Single and paired replacements in a minibinder against an ArsR family transcriptional regulator

The target is an ArsR family transcriptional regulator.

Target sequence: MSLDLPDTHRTAPEATPVPPERMVAQAQAAAGFLKALSHEGRLMILCHLSNGERSVTELETLLSTRQAAVSQQLARLRQDGLVSARREGKTIWYSIADPKVSRAVAMLYDMFCRP

Starting binder sequence: NEDEEAYALAVDYYSLSNMQPPTEEGIKFIERAIKELEEKGKKVGFKDEKLKKDFEETLKEIKKILEEKKEKLKKQ

Backbone model:
Amino acid sequence: MSLDLPDTHRTAPEATPVPPERMVAQAQAAAGFLKALSHEGRLMILCHLSNGERSVTELETLLSTRQAAVSQQLARLRQDGLVSARREGKTIWYSIADPKVSRAVAMLYDMFCRP
Amino acid sequence: NEDEEAYALAVDYYSLSNMQPPTEEGIKFIERAIKELEEKGKKVGFKDEKLKKDFEETLKEIKKILEEKKEKLKKQ
């Protein structure tokens, strides 16, 4: 059962091959995750959330963008399971919900934003 | 769980509704959001009384936003 997915960061072969039906499901999940991150505005939101919980107003200020656009991207991220929201009175706070997001953002930051 | 997801959806729609402009399109969005939340609330049924209360209060706030936007549109 050879791996059909690219092996981009490995220096040695996997000890146990993934069954073909599981490999397809894993590829679909990974593709879906990447598709959810494939947006400049969403990536910037996730980057700021990597440093801790943020309100919609804080994110609007940090991104120099309209609050409505930020709210739309946050709702999409929440529906995709990448962030979670809590309401405190009239303020809504967002935080990273999926640990894969923190890892992906750190990787992308290292790839594109460090010398 | 379904109770938490229904509440989370209501919070999403609260934020989105609050940012809608007082236009025909913005009002239409809020009206659809209320309808979807009412149907979701009936389907979920809520086992957690605190989440049920929080959901209902959030829905009430969205309905208040709707009336405020309708009133602003009339005055334009």

All structures and binding outcomes described here are computed predictions, not measurements.

1. The first variant carries Glu61Asp, in helix 3 of the binder, where the glutamate only grazes target Arg87. In summary, the prediction is an improvement. Asp61 rests against Arg87 and forms a salt bridge with it, while binder Met19 loses its contact with target Gln67. The shorter side chain probably places the same negative charge where the arginine can better meet it. This variant becomes the parent sequence, on which the next is built and against which it is compared.

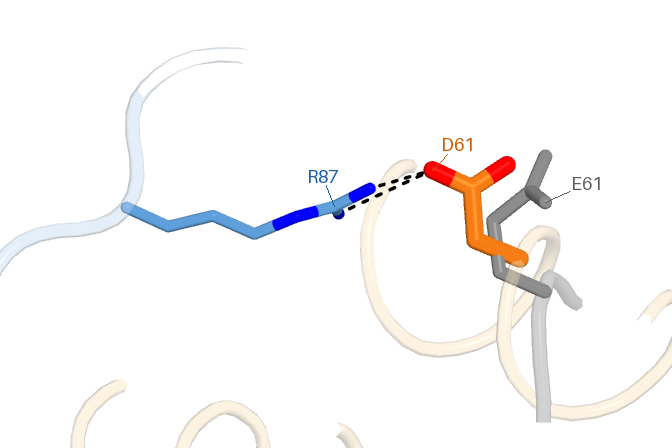
Glu61Asp, with the old side chain in gray, the new one in orange and target Arg87 in blue. Each close-up shows one of several predicted models, with close polar atoms joined by dashes; the description keeps to bonds found in a majority of the models.

2. Ser15Trp replaces a serine in binder helix 1 that hydrogen-bonds to target Ser71. If it is introduced, binding is expected to weaken sharply. No reliable bound arrangement emerges, possibly because the large indole cannot fit where a small hydroxyl approaches the target helix. Ser15 is retained.

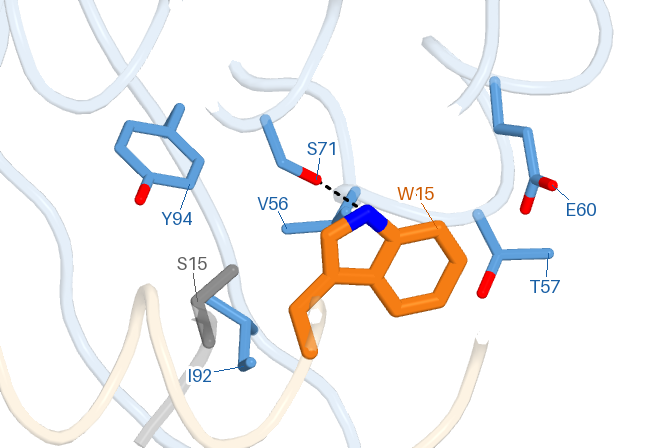
Ser15Trp with target Val56, Thr57, Glu60, Ser71, Ile92 and Tyr94.

3. Leu51Ile alters a helix 3 residue that makes no persistent contact with the target. In predicted binding, this variant is probably indistinguishable from the parent sequence. Isoleucine makes no lasting contact either, consistent with a conservative hydrophobic exchange outside the interface. The replacement is not kept.

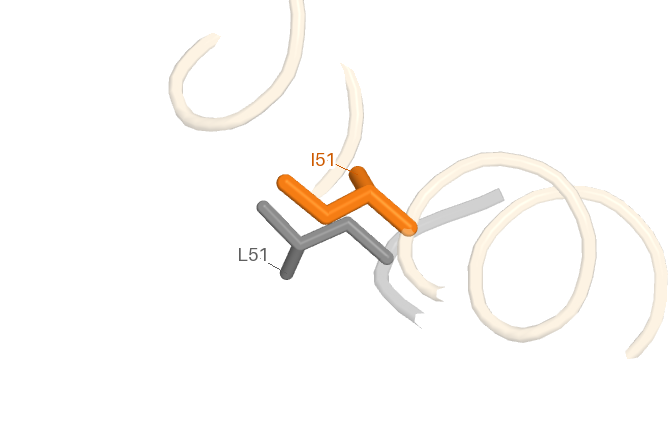
Leu51Ile, with no target residue near enough to be drawn.

4. Asp12Gly removes a helix 1 side chain that lies against target Ala75 and Arg78 and forms a salt bridge with the latter. In the model, this renders the binder far less sticky toward the target. The variant cannot be placed with confidence. Glycine forfeits the charge pair and may also destabilize the helix. Asp12 stays.

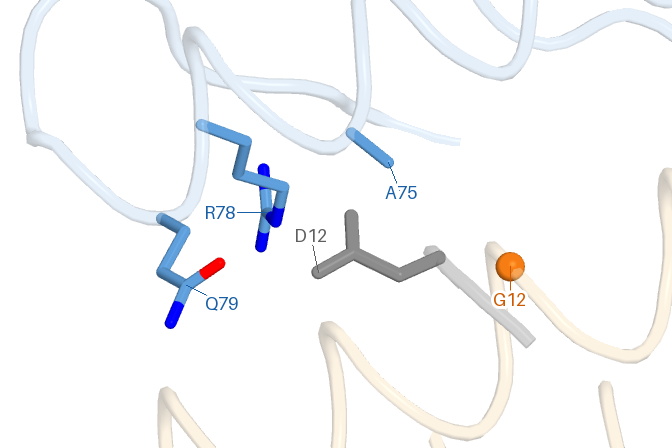
Asp12Gly with target Ala75, Arg78 and Gln79.

5. Asp12Glu lengthens the acidic partner of target Arg78 by one methylene group. With it, the binder likely ranks far below the parent sequence in predicted affinity. No well-defined complex results, which suggests that charge alone is insufficient and that the reach of the carboxylate matters. The parent sequence is unchanged.

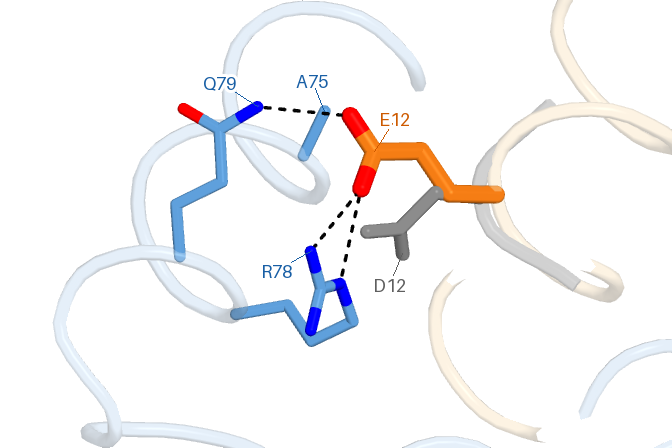
Asp12Glu beside target Ala75, Arg78 and Gln79.

6. Asp12Tyr puts an aromatic ring at the same contact with target Ala75 and Arg78. This variant is computed to bind much less strongly than the parent sequence. Its position on the target is uncertain. Tyrosine cannot form the salt bridge and may crowd the target helix, and it is not adopted.

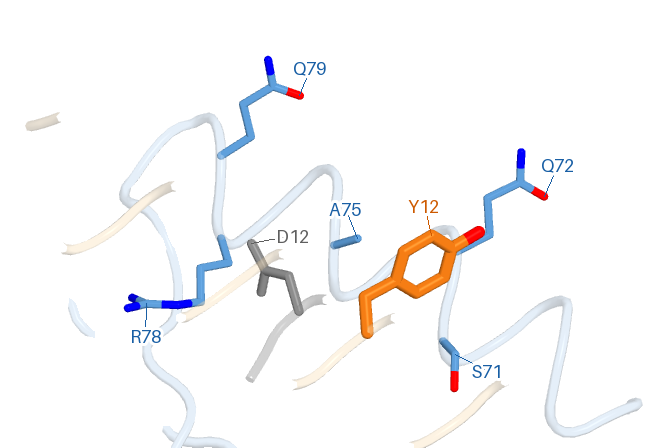
Asp12Tyr with target Ser71, Gln72, Ala75, Arg78 and Gln79.

7. Asp12Met exchanges the aspartate paired with target Arg78 for a flexible, nonpolar residue. The prediction amounts to a large setback. There is again no dependable binding mode, so hydrophobic contact seems unable to stand in for a short acidic side chain. Aspartate is retained.

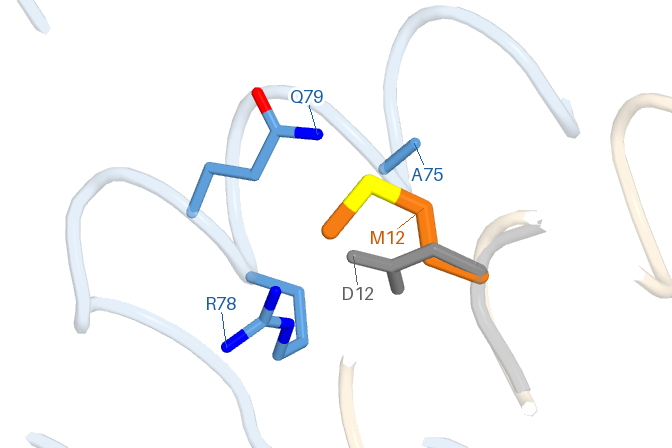
Asp12Met laid onto the parent's bound arrangement, with target Ala75, Arg78 and Gln79.

8. Thr58Glu replaces a helix 3 threonine that hydrogen-bonds to target Arg87. If this change is made, modelled binding weakens greatly. No convincing complex is obtained, although an acid beside an arginine might seem favorable. Glutamate may be too long for the site, or may be repelled by binder Asp61, which already engages Arg87. Thr58 stays.

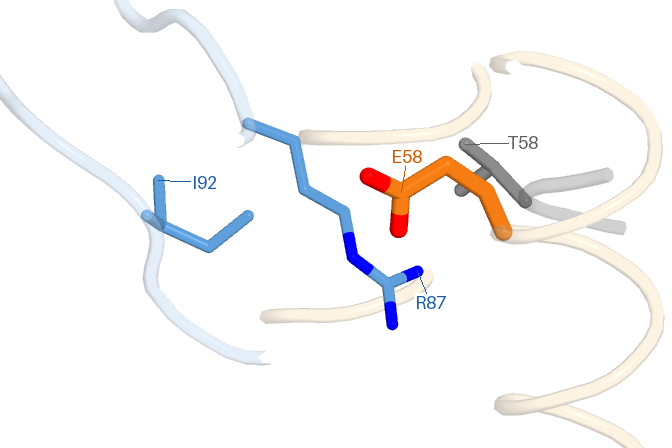
Thr58Glu with target Arg87 and Ile92.

9. Ala8Glu replaces a helix 1 alanine whose methyl group sits against target Arg78. The prediction flags this variant as probably tighter than the parent sequence. Glu8 keeps that contact, extends to target Ser84 and hydrogen-bonds to the backbone of target Ala85. Binder Tyr7 now meets target Arg86 and hydrogen-bonds to the backbone of target Arg87, and binder Val11 gains contact with Ala85. The glutamate plausibly anchors helix 1 along this target strand, helping its neighbors to engage. Ala8Glu joins Glu61Asp in the parent sequence.

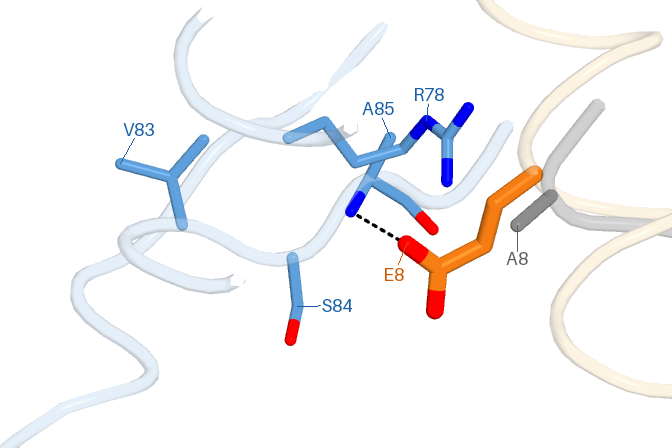
Ala8Glu with target Arg78, Val83, Ser84 and Ala85.

10. Glu8Trp replaces the glutamate that now touches target Arg78 and Ser84 and bonds to the Ala85 backbone. It leaves the binder far less sticky toward the target in the model. No clear placement is found. Tryptophan lacks a carboxylate to accept a backbone hydrogen bond and is probably too bulky here. Glu8 is kept.

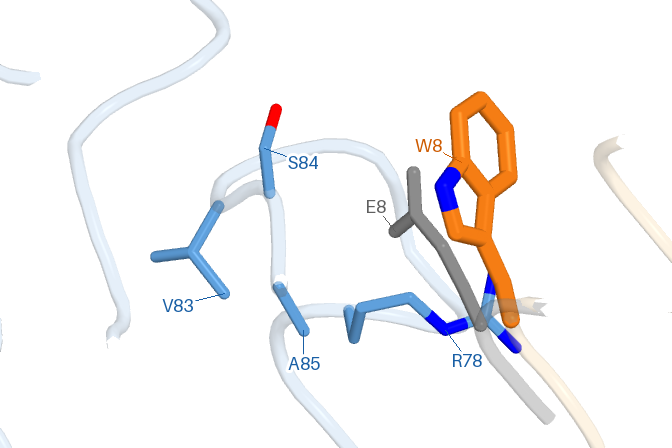
Glu8Trp with target Arg78, Val83, Ser84 and Ala85.

11. Asp12Met is tested in the parent sequence containing Glu8, where the aspartate hydrogen-bonds to target Tyr94 as well as engaging Ala75 and Arg78. With methionine, the binder is expected to rank far below the parent sequence. The complex is poorly defined, presumably because methionine supplies neither the salt bridge nor the hydrogen bond. Asp12 remains.

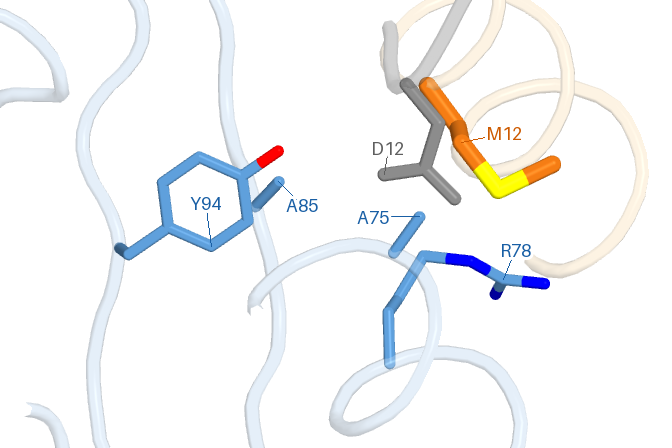
Asp12Met with target Ala75, Arg78, Ala85 and Tyr94.

12. Leu9Phe enlarges a helix 1 residue that only brushes target Arg78. The variant is predicted to bind less strongly than the parent sequence. Phenylalanine has equally little contact with Arg78, and the hydrogen bond between binder Asp12 and target Tyr94 disappears. That loss may account for the decline, though the contacts do not show how the ring causes it. Leu9 is retained.

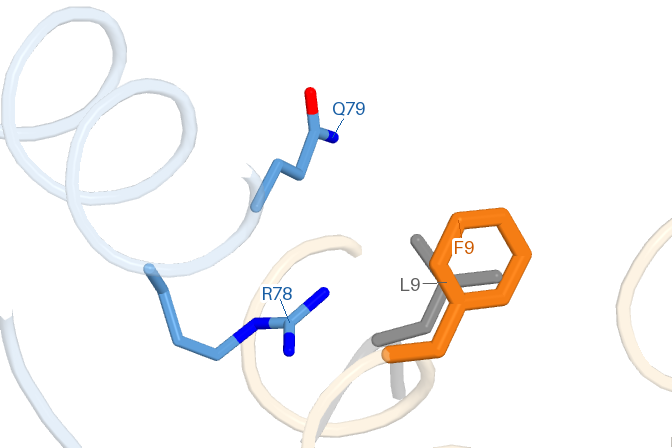
Leu9Phe with target Arg78 and Gln79.

13. Val11Gly removes a helix 1 side chain nestled against target Ala85, Arg87 and Ile92. The computed result is a major setback. The binder has no reliable position on the target, likely because glycine leaves a nonpolar patch on the strands uncovered and makes the helix more flexible. Val11 stays.

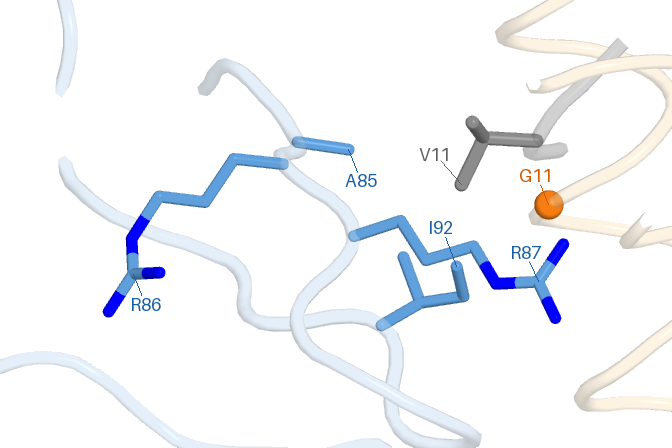
Val11Gly with target Ala85, Arg86, Arg87 and Ile92.

14. Leu16Gln and Met19Asn are made together in helix 1, where the leucine lies against target Ser71 and Gln72 and the methionine scarcely reaches Ser71. If both are introduced, binding is predicted to improve. Gln16 keeps only the contact with Ser71, and Asn19 forms a hydrogen bond to that serine. Amides may suit this polar part of the target helix better than hydrophobic side chains, but neither replacement is tested alone, so their contributions cannot be separated. Both enter the parent sequence.

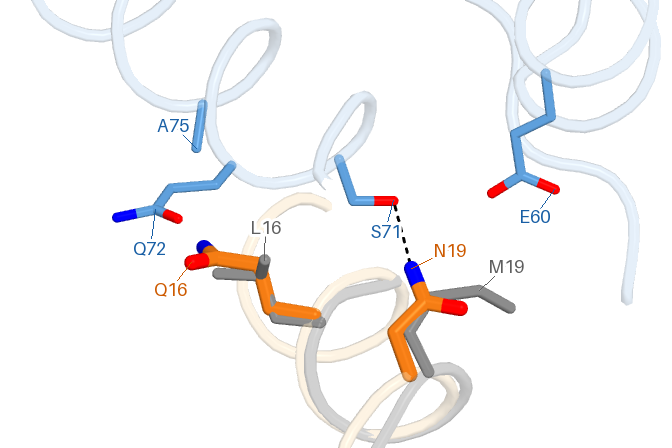
Leu16Gln and Met19Asn with target Glu60, Ser71, Gln72 and Ala75.

15. Glu8Ile puts a branched hydrocarbon in place of the glutamate that contacts target Arg78, Ser84 and the Ala85 backbone. The model marks this variant as probably much looser than the parent sequence. The binder sits differently on the target, with Ile8 against target Arg78 and Ile92. Losing the backbone hydrogen bond while adding bulk close to the helix may displace it. The replacement is dropped.

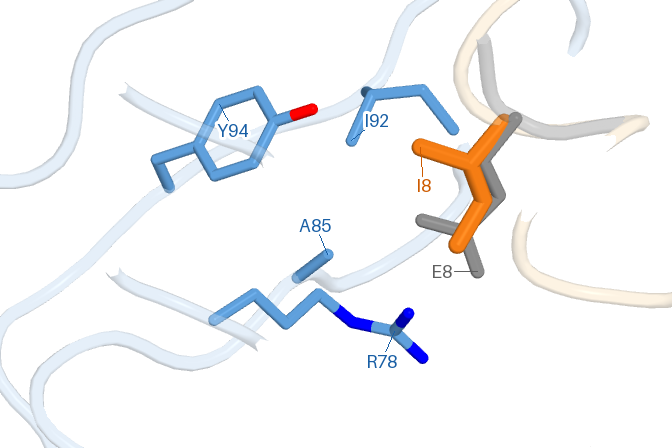
Glu8Ile, with the parent binder laid onto the variant's bound arrangement, beside target Arg78, Ala85, Ile92 and Tyr94.

16. Glu8Trp is tested in the parent sequence containing Gln16 and Asn19, where the glutamate has the same contacts with target Arg78, Ser84 and Ala85. The binder is predicted to become far less sticky toward the target. No trustworthy complex emerges, again suggesting that a large ring cannot replace the polar link to the strand. Glu8 remains.

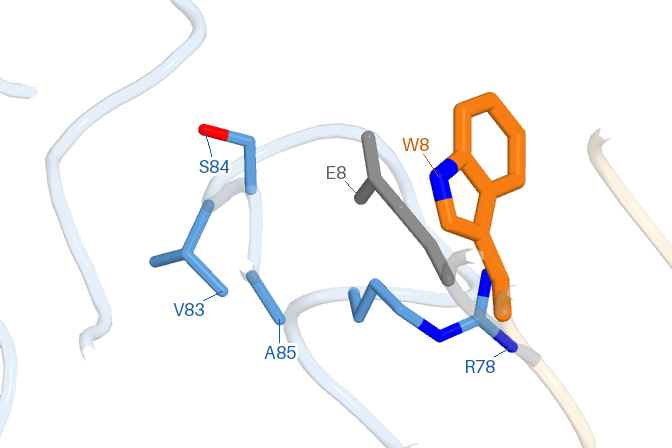
Glu8Trp beside target Arg78, Val83, Ser84 and Ala85.

17. Tyr7Glu replaces the helix 1 tyrosine that rests on target Arg86 and hydrogen-bonds to the backbone of target Arg87. With this replacement, predicted binding likely falls far below that of the parent sequence. Glu7 makes neither contact and only skims target Ala85. Despite the nearby arginines, the position appears to depend on the broad ring and far-reaching hydroxyl of tyrosine more than on charge. Tyr7 is retained.

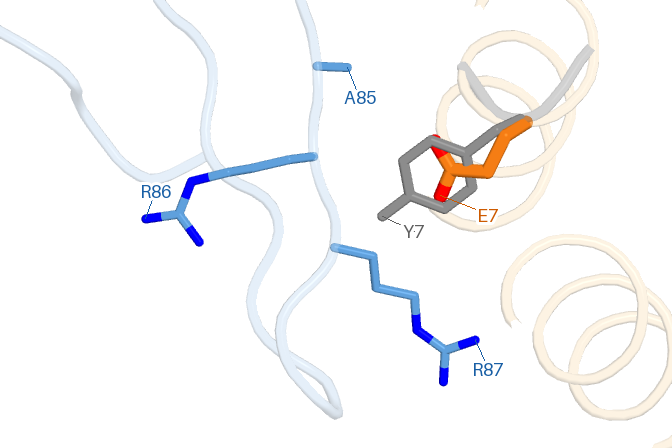
Tyr7Glu with target Ala85, Arg86 and Arg87.

The best design overall is variant 14, which carries Ala8Glu, Leu16Gln, Met19Asn and Glu61Asp. It is predicted to bind far better than the starting sequence, and its interface is modelled with confidence.

Final binder sequence: NEDEEAYELAVDYYSQSNNQPPTEEGIKFIERAIKELEEKGKKVGFKDEKLKKDFEETLKDIKKILEEKKEKLKKQ

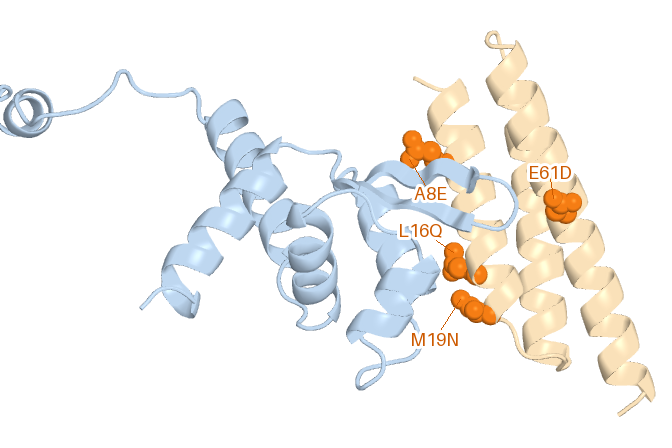
The whole final complex, with the target in pale blue, the binder in pale orange and the side chains that differ from the start as orange spheres.

The predictions favor a largely polar interface, carried mainly by binder helix 1. Along the target strands, they favor tyrosine at binder position 7 and glutamate at 8, both bonding to the target backbone, and a nonpolar side chain such as valine at 11. Facing the target helix, they favor aspartate at 12, paired with target Arg78 and also reaching Tyr94 on a strand. Around target Ser71, the preferred set is neutral and polar: a small serine at 15 and, tested only as a pair, amides at 16 and 19. In binder helix 3, Thr58 and a short acid at 61 hold target Arg87. Binder Glu5 also pairs with target Arg78, and binder Tyr14 lies against target Arg87 and Ile92, but neither is varied.

The predictions disfavor bulky hydrophobic residues at binder positions 8, 12 and 15, phenylalanine at 9, and glycine at 11 or 12. Although the site is rich in arginine, negative charge is not enough: glutamate improves predicted binding at position 8 but greatly weakens it at 7, 12 and 58, so an acid appears to help only where its length and position fit its partner.